The starting design is an antibody Fv that sits across a helical face of a winged helix-turn-helix transcriptional regulator from unclassified Euryarchaeota.

Target: MRILERHILLLKTVRKEEPIGIIRLSELLKLPEHKVRYSLRILQQDGIIDPTPEGAVTTPKVREFLAELTESLEHFSTAVSTLRETLK

Starting design: VH: DVQLVESGGGLVQPGGSRKLSCAASGFTLSSASMHWVRQAPEKGLEWVAYISLKSKRIYYADTVKGRFTISRDNPKNTLFLQMTSLRSEDTAMYYCARQVLDYELFVLFIDVWGAGTTVTVSS VL: DIQLTQSPASLAVSLGQRVTISCRASESVSLLLRNRLQWYQQKPGQPPKLLIYAASYLHSGVPARFSGSGSGTDFSLNIHPVEEDDIAMYFCQQERRYPVTFGGGTKLEIK

Modelled complex:
């Protein structure tokens, strides 16, 4: 969960501020550079973010990625609600 | 036990319409995303349509877009596929299928399929 | 669209032997370090049955003689030892991107 939250926060920030580099991302997010670098590497491997000479930018794949995340989070939220009802 | 049972298939003429139903039991339909997948005789599997838990996201295969409509009635635990402008290439066994999340891996996958219902489009 | 290519299209082996079925994707099916690839078994007159999800995770109730491996674009389903009950069609399936797509299938027969 924490790593997923960091990926989402970083992706949203890149989408807003693109092109943007690791140092500025670290400053804006108040995160260590190594955590920023790790999340960028993962998102780059998945083709969601591309490097450029001016910094990281999002790709068109970002929309399908956010849609899949939203669906997964909806399943998770529904499961949590169901589980909470079993405690009553 | 989790079970999906399709109904509403049969013989239909080209240009005709047919509405398929998928009755879910052993789980609450609102807890799962749902798919329709079809298989022509002696052929492979072709994905047809997807609908999210609350019907807010719906996707169709290009081969059926504009002709087929997926819907769900969560209180009745039932999934539907409305088919119109049917063609001979729509002849297939139609399956409904449940998609669930593995919470540890955070991966979605289809885990349960119905027995299927046959639609035959013929003159 | 992500195309899935299975090989071989059919094979026949002796009981107790090892079978390896290949699935190659036209582009990576990985997302957040997880492969969005499943394996299904389909016997004549029956719907598909889930064997493996996320490339290598055995679905509940599936015998341990089934296993999956691979990542990115190249995946394998392994069956060892092969039993009579394994006579079926086998399909890989990806859910990384819509449209969802399936491999063309592999028919397994026993000699």
């Amino acid at each position: 969960m924490r790593i997923l939250e960091r990926h989402i926060l970083l992706l949203k920030t890149v989408r807003k501020e693109e092109p943007i580099g690791i140092i500025r991302l670290s400053e804006l997010l108040k995160l260590p550079e190594h955590k920023v670098r790790y999340s960028l590497r993962i998102l780059q491997q998945d083709g969601i973010i591309d490097p450029t000479p001016e910094g990281a930018v999002t790709t068109p794949k970002v929309r399908e990625f956010l849609a899949e995340l939203t669906e997964s989070l909806e399943h998770f939220s529904t499961a949590v609600s169901t589980l909470r009802e079993t405690l009553k | 036990d989790v079970q999906l049972v399709e109904s509403g298939g049969g013989l239909v003429q080209p240009g005709g319409s047919r509405k398929l139903s998928c009755a879910a039991s052993g789980f609450t339909l609102s807890s799962a995303s749902m798919h329709w997948v079809r298989q022509a005789p002696e052929k492979g599997l072709e994905w047809v349509a997807y609908i999210s838990l609350k019907s807010k996201r719906i996707y169709y295969a290009d081969t059926v877009k504009g002709r087929f409509t997926i819907s769900r009635d969560n209180p009745k635990n039932t999934l539907f596929l409305q088919m119109t402008s049917l063609r001979s290439e729509d002849t297939a066994m139609y399956y409904c299928a449940r998609q669930v999340l593995d919470y540890e891996l955070f991966v979605l996958f289809i885990d349960v399929w119905g027995a299927g219902t046959t639609v035959t489009v013929s003159s | 669209d992500i195309q899935l290519t299975q090989s071989p299209a059919s094979l026949a082996v002796s009981l107790g032997q090892r079978v390896t079925i290949s699935c190659r994707a036209s582009e990576s099916v990985s997302l957040l370090l997880r492969n969005r690839l499943q394996w299904y078994q389909q016997k004549p007159g029956q719907p598909p049955k889930l064997l493996i999800y996320a490339a290598s995770y055995l679905h509940s109730g599936v015998p341990a003689r089934f296993s999956g491996s691979g990542s990115g674009t190249d995946f394998s389903l392994n069956i060892h030892p092969v039993e009579e009950d394994d006579i079926a069609m086998y399909f890989c399936q990806q859910e990384r991107r819509y449209p969802v797509t399936f491999g063309g299938g592999t028919k397994l027969e026993i000699k």

The heavy chain (HC) lies along the target helix bearing E71, H75 and F76. The light chain (LC) sets leucines against target I42, D46 and F65, and arginines against E64 and E68. Numbering is sequential along each chain, and residues without an HC or LC label are the target's. Structures and binding changes alike come from a computational model, not from measurement.

## Candidate 1: LC A55G

With LC A55G applied, predicted binding is maintained. Neither alanine nor glycine at this CDR-L2 position makes steady contact with the target. Elsewhere, HC R57 trades its salt bridge with E74 for packing against A67, to no evident net effect.

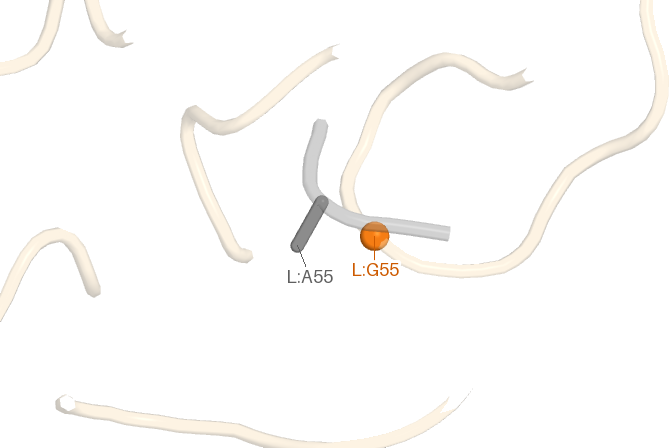
LC A55G, with the old side chain gray and the new one orange; target residues, blue in these close-ups, are too distant to appear here. Throughout, dashed lines are the polar contacts of just the one model drawn; the description keeps to bonds found in a majority of the models.

## Candidate 2: HC S31T

HC S31T probably leaves the binder holding the target about as tightly. The CDR-H1 serine only grazes H75 and T78. Threonine also brushes T82, but such glancing contact seems to add little.

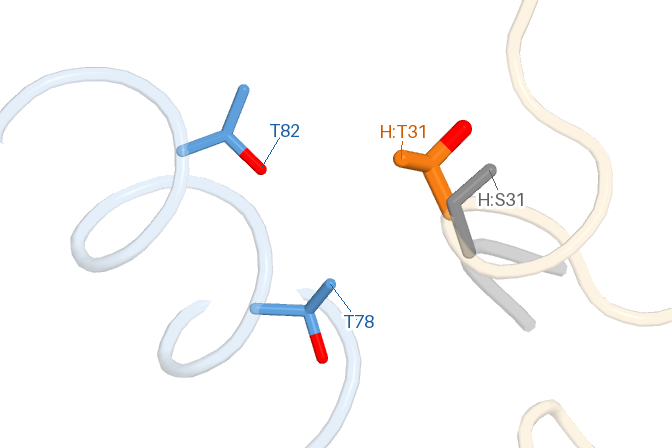
HC S31T with target T78 and T82.

## Candidate 3: LC N35S

Provided LC N35S is present, the binder's grip is expected to stay much the same. Although this position is in CDR-L1, neither polar side chain engages the target steadily.

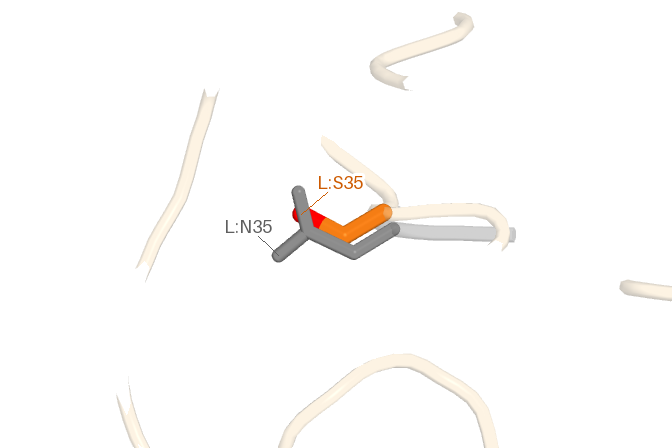
LC N35S, with no target residue near enough to draw.

## Candidate 4: HC Y50S

If HC Y50S is tested, it should come out level with the running best. The CDR-H2 tyrosine packs against E71 and hydrogen-bonds to it, and serine does neither. Apparently the interface can spare these interactions.

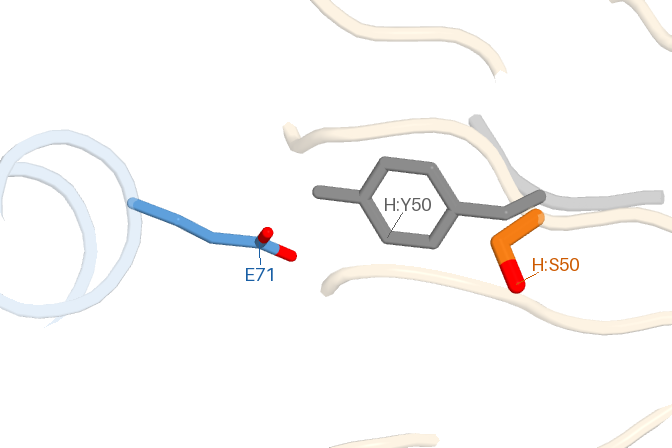
HC Y50S with target E71.

## Candidate 5: HC S31N

With HC S31N applied, modelled binding is essentially unchanged. Where serine skims the helix, asparagine rests on T78 and hydrogen-bonds to T82. A bond at the rim may merely replace one to water.

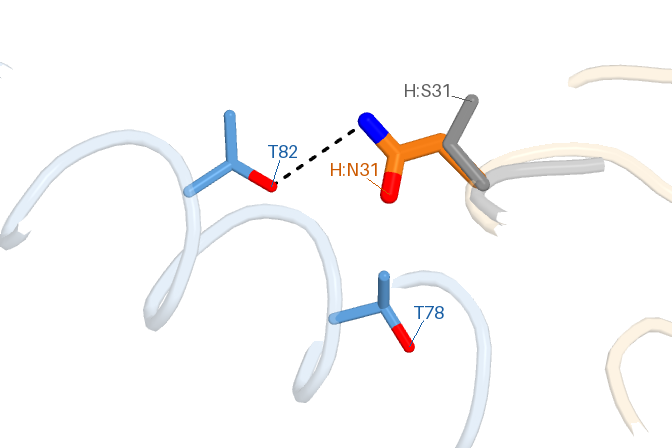
HC S31N with target T78 and T82.

## Candidate 6: HC S33Q

HC S33Q probably leaves the binder holding the target far less tightly. This CDR-H1 serine hydrogen-bonds to E71 and H75, and its backbone also bonds to H75. With glutamine, no reliable pose emerges. I suspect the longer side chain cannot fit so close to the helix.

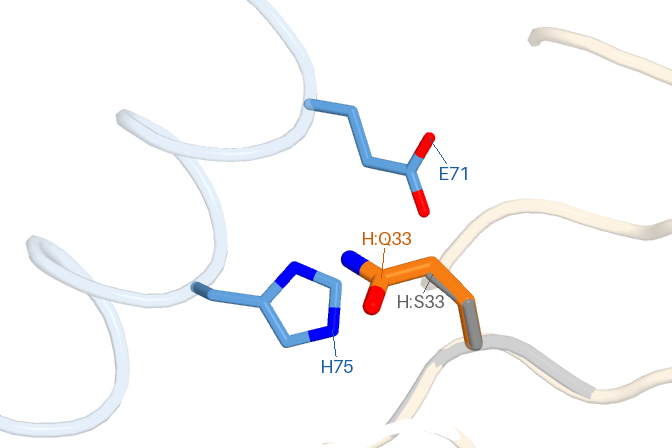
HC S33Q, laid onto the earlier pose, with target E71 and H75.

## Candidate 7: HC Y103T

Provided HC Y103T is present, the binder's hold is predicted to tighten. The CDR-H3 tyrosine lies against F76 and A79, whereas threonine keeps only F76. HC F106 now reaches F76 too, LC E27 pairs with K61, and LC R96 hydrogen-bonds to the D46 backbone, though HC L53 leaves T78. The smaller side chain may let the whole Fv settle better. This candidate becomes the running best.

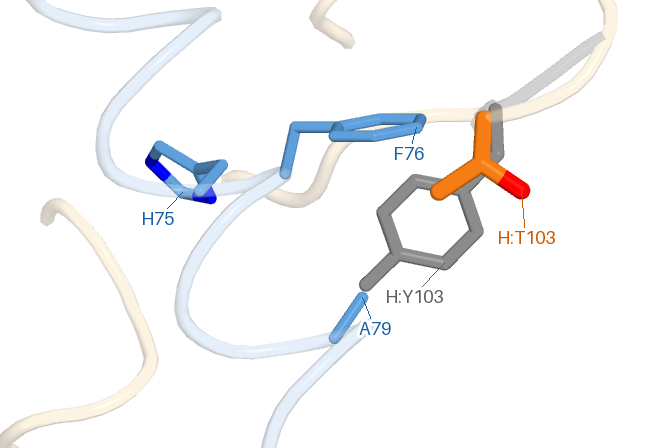
HC Y103T with target H75, F76 and A79.

## Candidate 8: HC F106L

If HC F106L is tested, it should fall far behind the running best. The CDR-H3 phenylalanine nestles among L4, L69, S72, L73 and F76, while leucine merely brushes T70. HC L53 also loses its packing on E74, and LC E27 its salt bridge with K61. Hydrophobicity alone seems insufficient; the ring's size and shape probably matter.

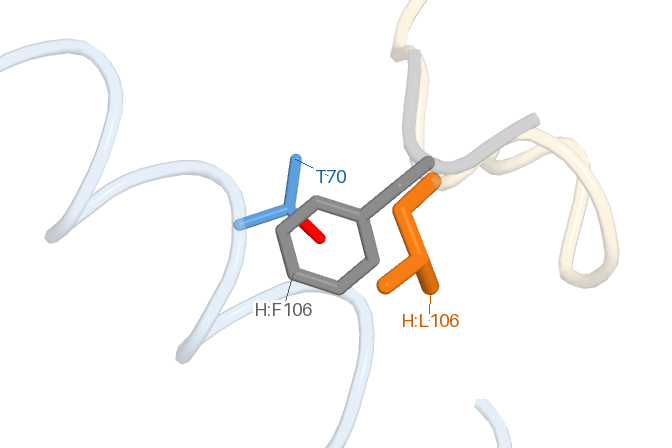
HC F106L with target T70, the old binder laid onto the new pose.

## Candidate 9: HC R57N

With HC R57N applied, predicted binding is greatly reduced. The CDR-H2 arginine forms salt bridges with E71 and E74, and the asparagine variant has no dependable pose. A short, neutral amide presumably lacks the reach and charge to pair with these glutamates.

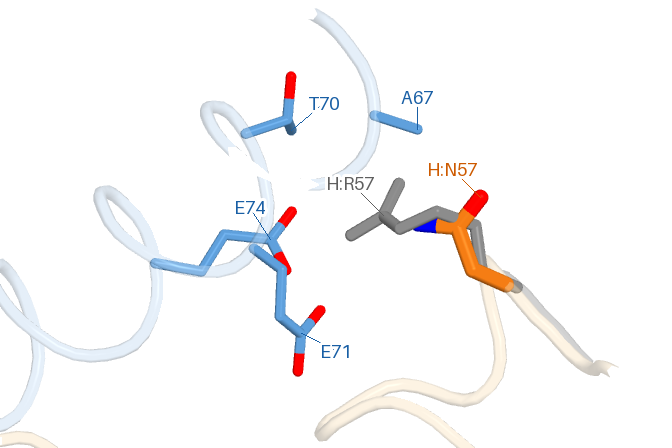
HC R57N, laid onto the earlier pose, with target A67, T70, E71 and E74.

## Candidate 10: HC S31Q

HC S31Q probably leaves binding about as tight as in the running best. Glutamine turns serine's light touch on T78 into real packing. As with threonine and asparagine, the position appears too peripheral for that to matter.

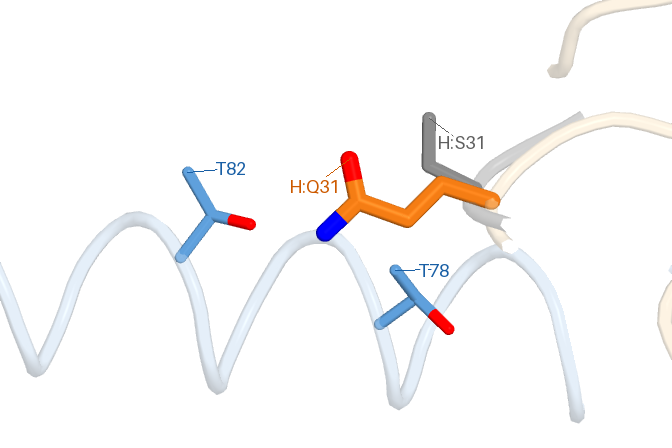
HC S31Q with target T78 and T82.

## Candidate 11: HC L108I

Provided HC L108I is present, the binder's hold is expected to loosen sharply. This CDR-H3 leucine lies against E71 and H75, and its isomer yields no trustworthy pose. Isoleucine branches nearer the backbone, which could disturb either the loop or its fit to the helix.

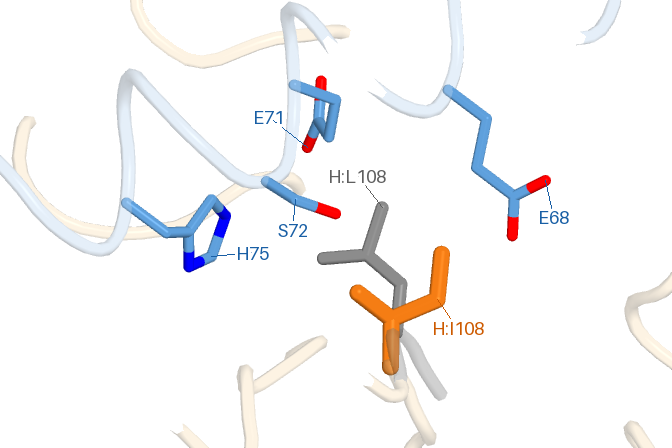
HC L108I with target E68, E71, S72 and H75.

## Candidate 12: HC R57V

If HC R57V is tested, it should finish far behind the running best. Valine cannot replace the salt bridges to E71 and E74, and the model again cannot place the binder with confidence. A short nonpolar group seems no better suited to this acidic patch than a short polar one.

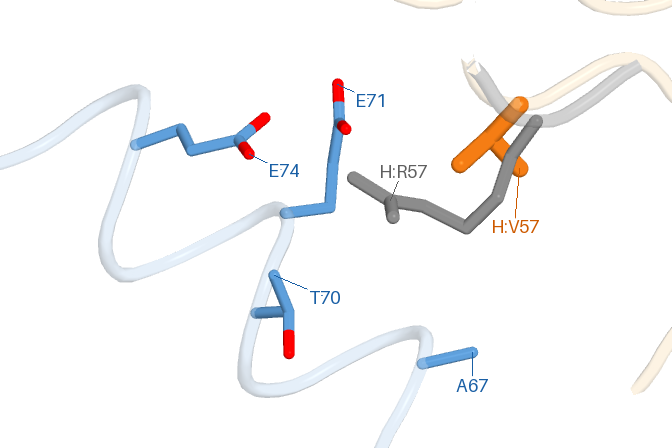
HC R57V, laid onto the earlier pose, with target A67, T70, E71 and E74.

## Candidate 13: HC F106H

With HC F106H applied, binding is presumably reduced. Histidine keeps phenylalanine's contacts with L4 and F76 but gives up L69, S72 and L73. The links from LC E27 to K61 and from LC R96 to D46 also disappear. A flat ring seems to preserve more than leucine does, but this smaller, polar one suits the greasy patch only partly.

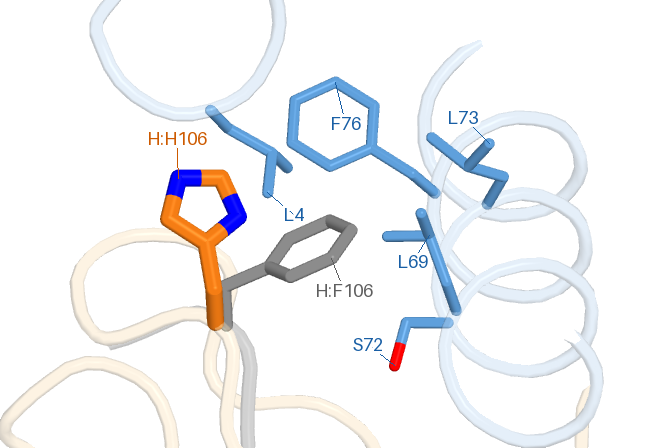
HC F106H with target L4, L69, S72, L73 and F76.

## Candidate 14: HC R57Y

HC R57Y probably leaves the binder holding the target less tightly. The salt bridges to E71 and E74 go, and tyrosine lies against S72 and H75 in a different pose. Its bulk may offer some compensation, but every neutral replacement tried here fares worse, suggesting that arginine's charge helps position the Fv.

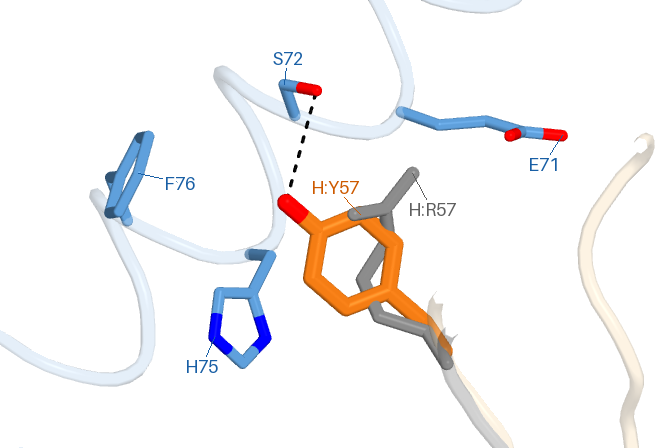
HC R57Y with target E71, S72, H75 and F76, the old binder laid onto the new pose.

## Candidate 15: LC E95N

Provided LC E95N is present, the modelled hold on the target tightens. The CDR-L3 glutamate just grazes E68, and asparagine has no steady contact. HC L53 comes off E74 and LC E27 loses its salt bridge with K61, so new contacts do not explain the gain. Relief of repulsion near acidic E68 is plausible. This becomes the running best, with HC Y103T retained.

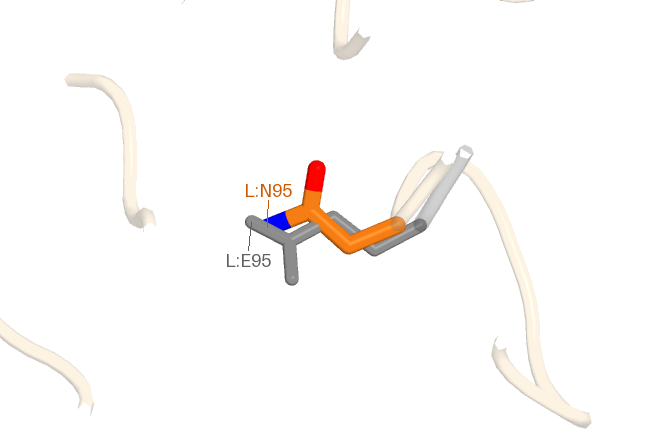
LC E95N, with no target residue near enough to draw.

## Candidate 16: HC Y50F

If HC Y50F is tested, it should come out ahead of the running best. Phenylalanine loses tyrosine's hydrogen bond to E71 but keeps the packing. The HC L53 backbone now bonds to E71, and HC L53 and HC K54 both settle against E74. Serine, neutral in the starting design, already suggested that the tyrosine's bond is dispensable; keeping the ring without its hydroxyl may let CDR-H2 sit closer. The replacement is carried forward.

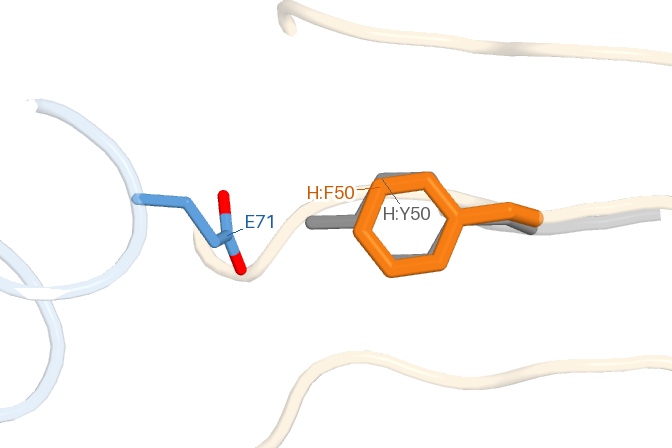
HC Y50F with target E71.

## Candidate 17: LC R96Q

With LC R96Q applied, predicted binding is reduced. The CDR-L3 arginine forms a salt bridge with E64 and a hydrogen bond to the D46 backbone, whereas glutamine holds on to nothing. LC R97 loses its own bridge to E64, along with an unfavorable approach to K61, and HC R57 leaves A67. The long, positive side chain seems to secure this loop.

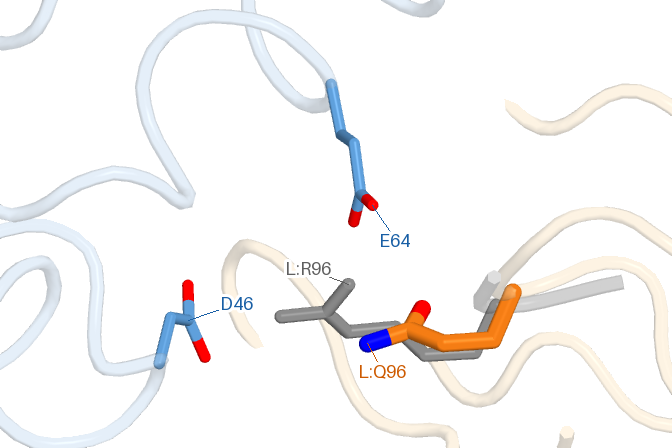
LC R96Q with target D46 and E64.

## What the target wants

The best design overall is candidate 16, combining HC Y103T, LC E95N and HC Y50F. It has a confidently modelled interface and is predicted to bind far better than the start.

Final design: VH: DVQLVESGGGLVQPGGSRKLSCAASGFTLSSASMHWVRQAPEKGLEWVAFISLKSKRIYYADTVKGRFTISRDNPKNTLFLQMTSLRSEDTAMYYCARQVLDTELFVLFIDVWGAGTTVTVSS VL: DIQLTQSPASLAVSLGQRVTISCRASESVSLLLRNRLQWYQQKPGQPPKLLIYAASYLHSGVPARFSGSGSGTDFSLNIHPVEEDDIAMYFCQQNRRYPVTFGGGTKLEIK

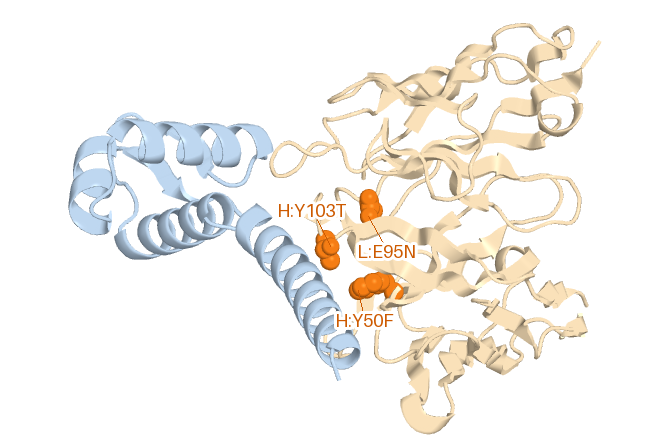
The final complex, with the target pale blue, the binder pale orange and the side chains that differ from the start as orange spheres.

The predictions favor a hydrophobic anchor flanked by positive charges. HC F106 supplies a large nonpolar ring for the patch around L4, L69, L73 and F76. Arginine is preferred at HC 57, facing E71 and E74, and at LC 96, facing E64 and the D46 backbone. Against E71 and H75, the fit calls for a small hydrogen-bonding serine at HC 33 and leucine at HC 108. HC L101 and LC L31, LC L32 and LC L33 add packing, though they are untested.

The model also prefers threonine to tyrosine at HC 103, phenylalanine to tyrosine at HC 50, and neutral asparagine to glutamate at LC 95. HC 31, LC 35 and LC 55 tolerate the replacements tried but gain nothing from them. It disfavors neutralizing the arginines at HC 57 and LC 96, shrinking the HC 106 ring or making it polar, crowding HC 33, and moving the branch point at HC 108.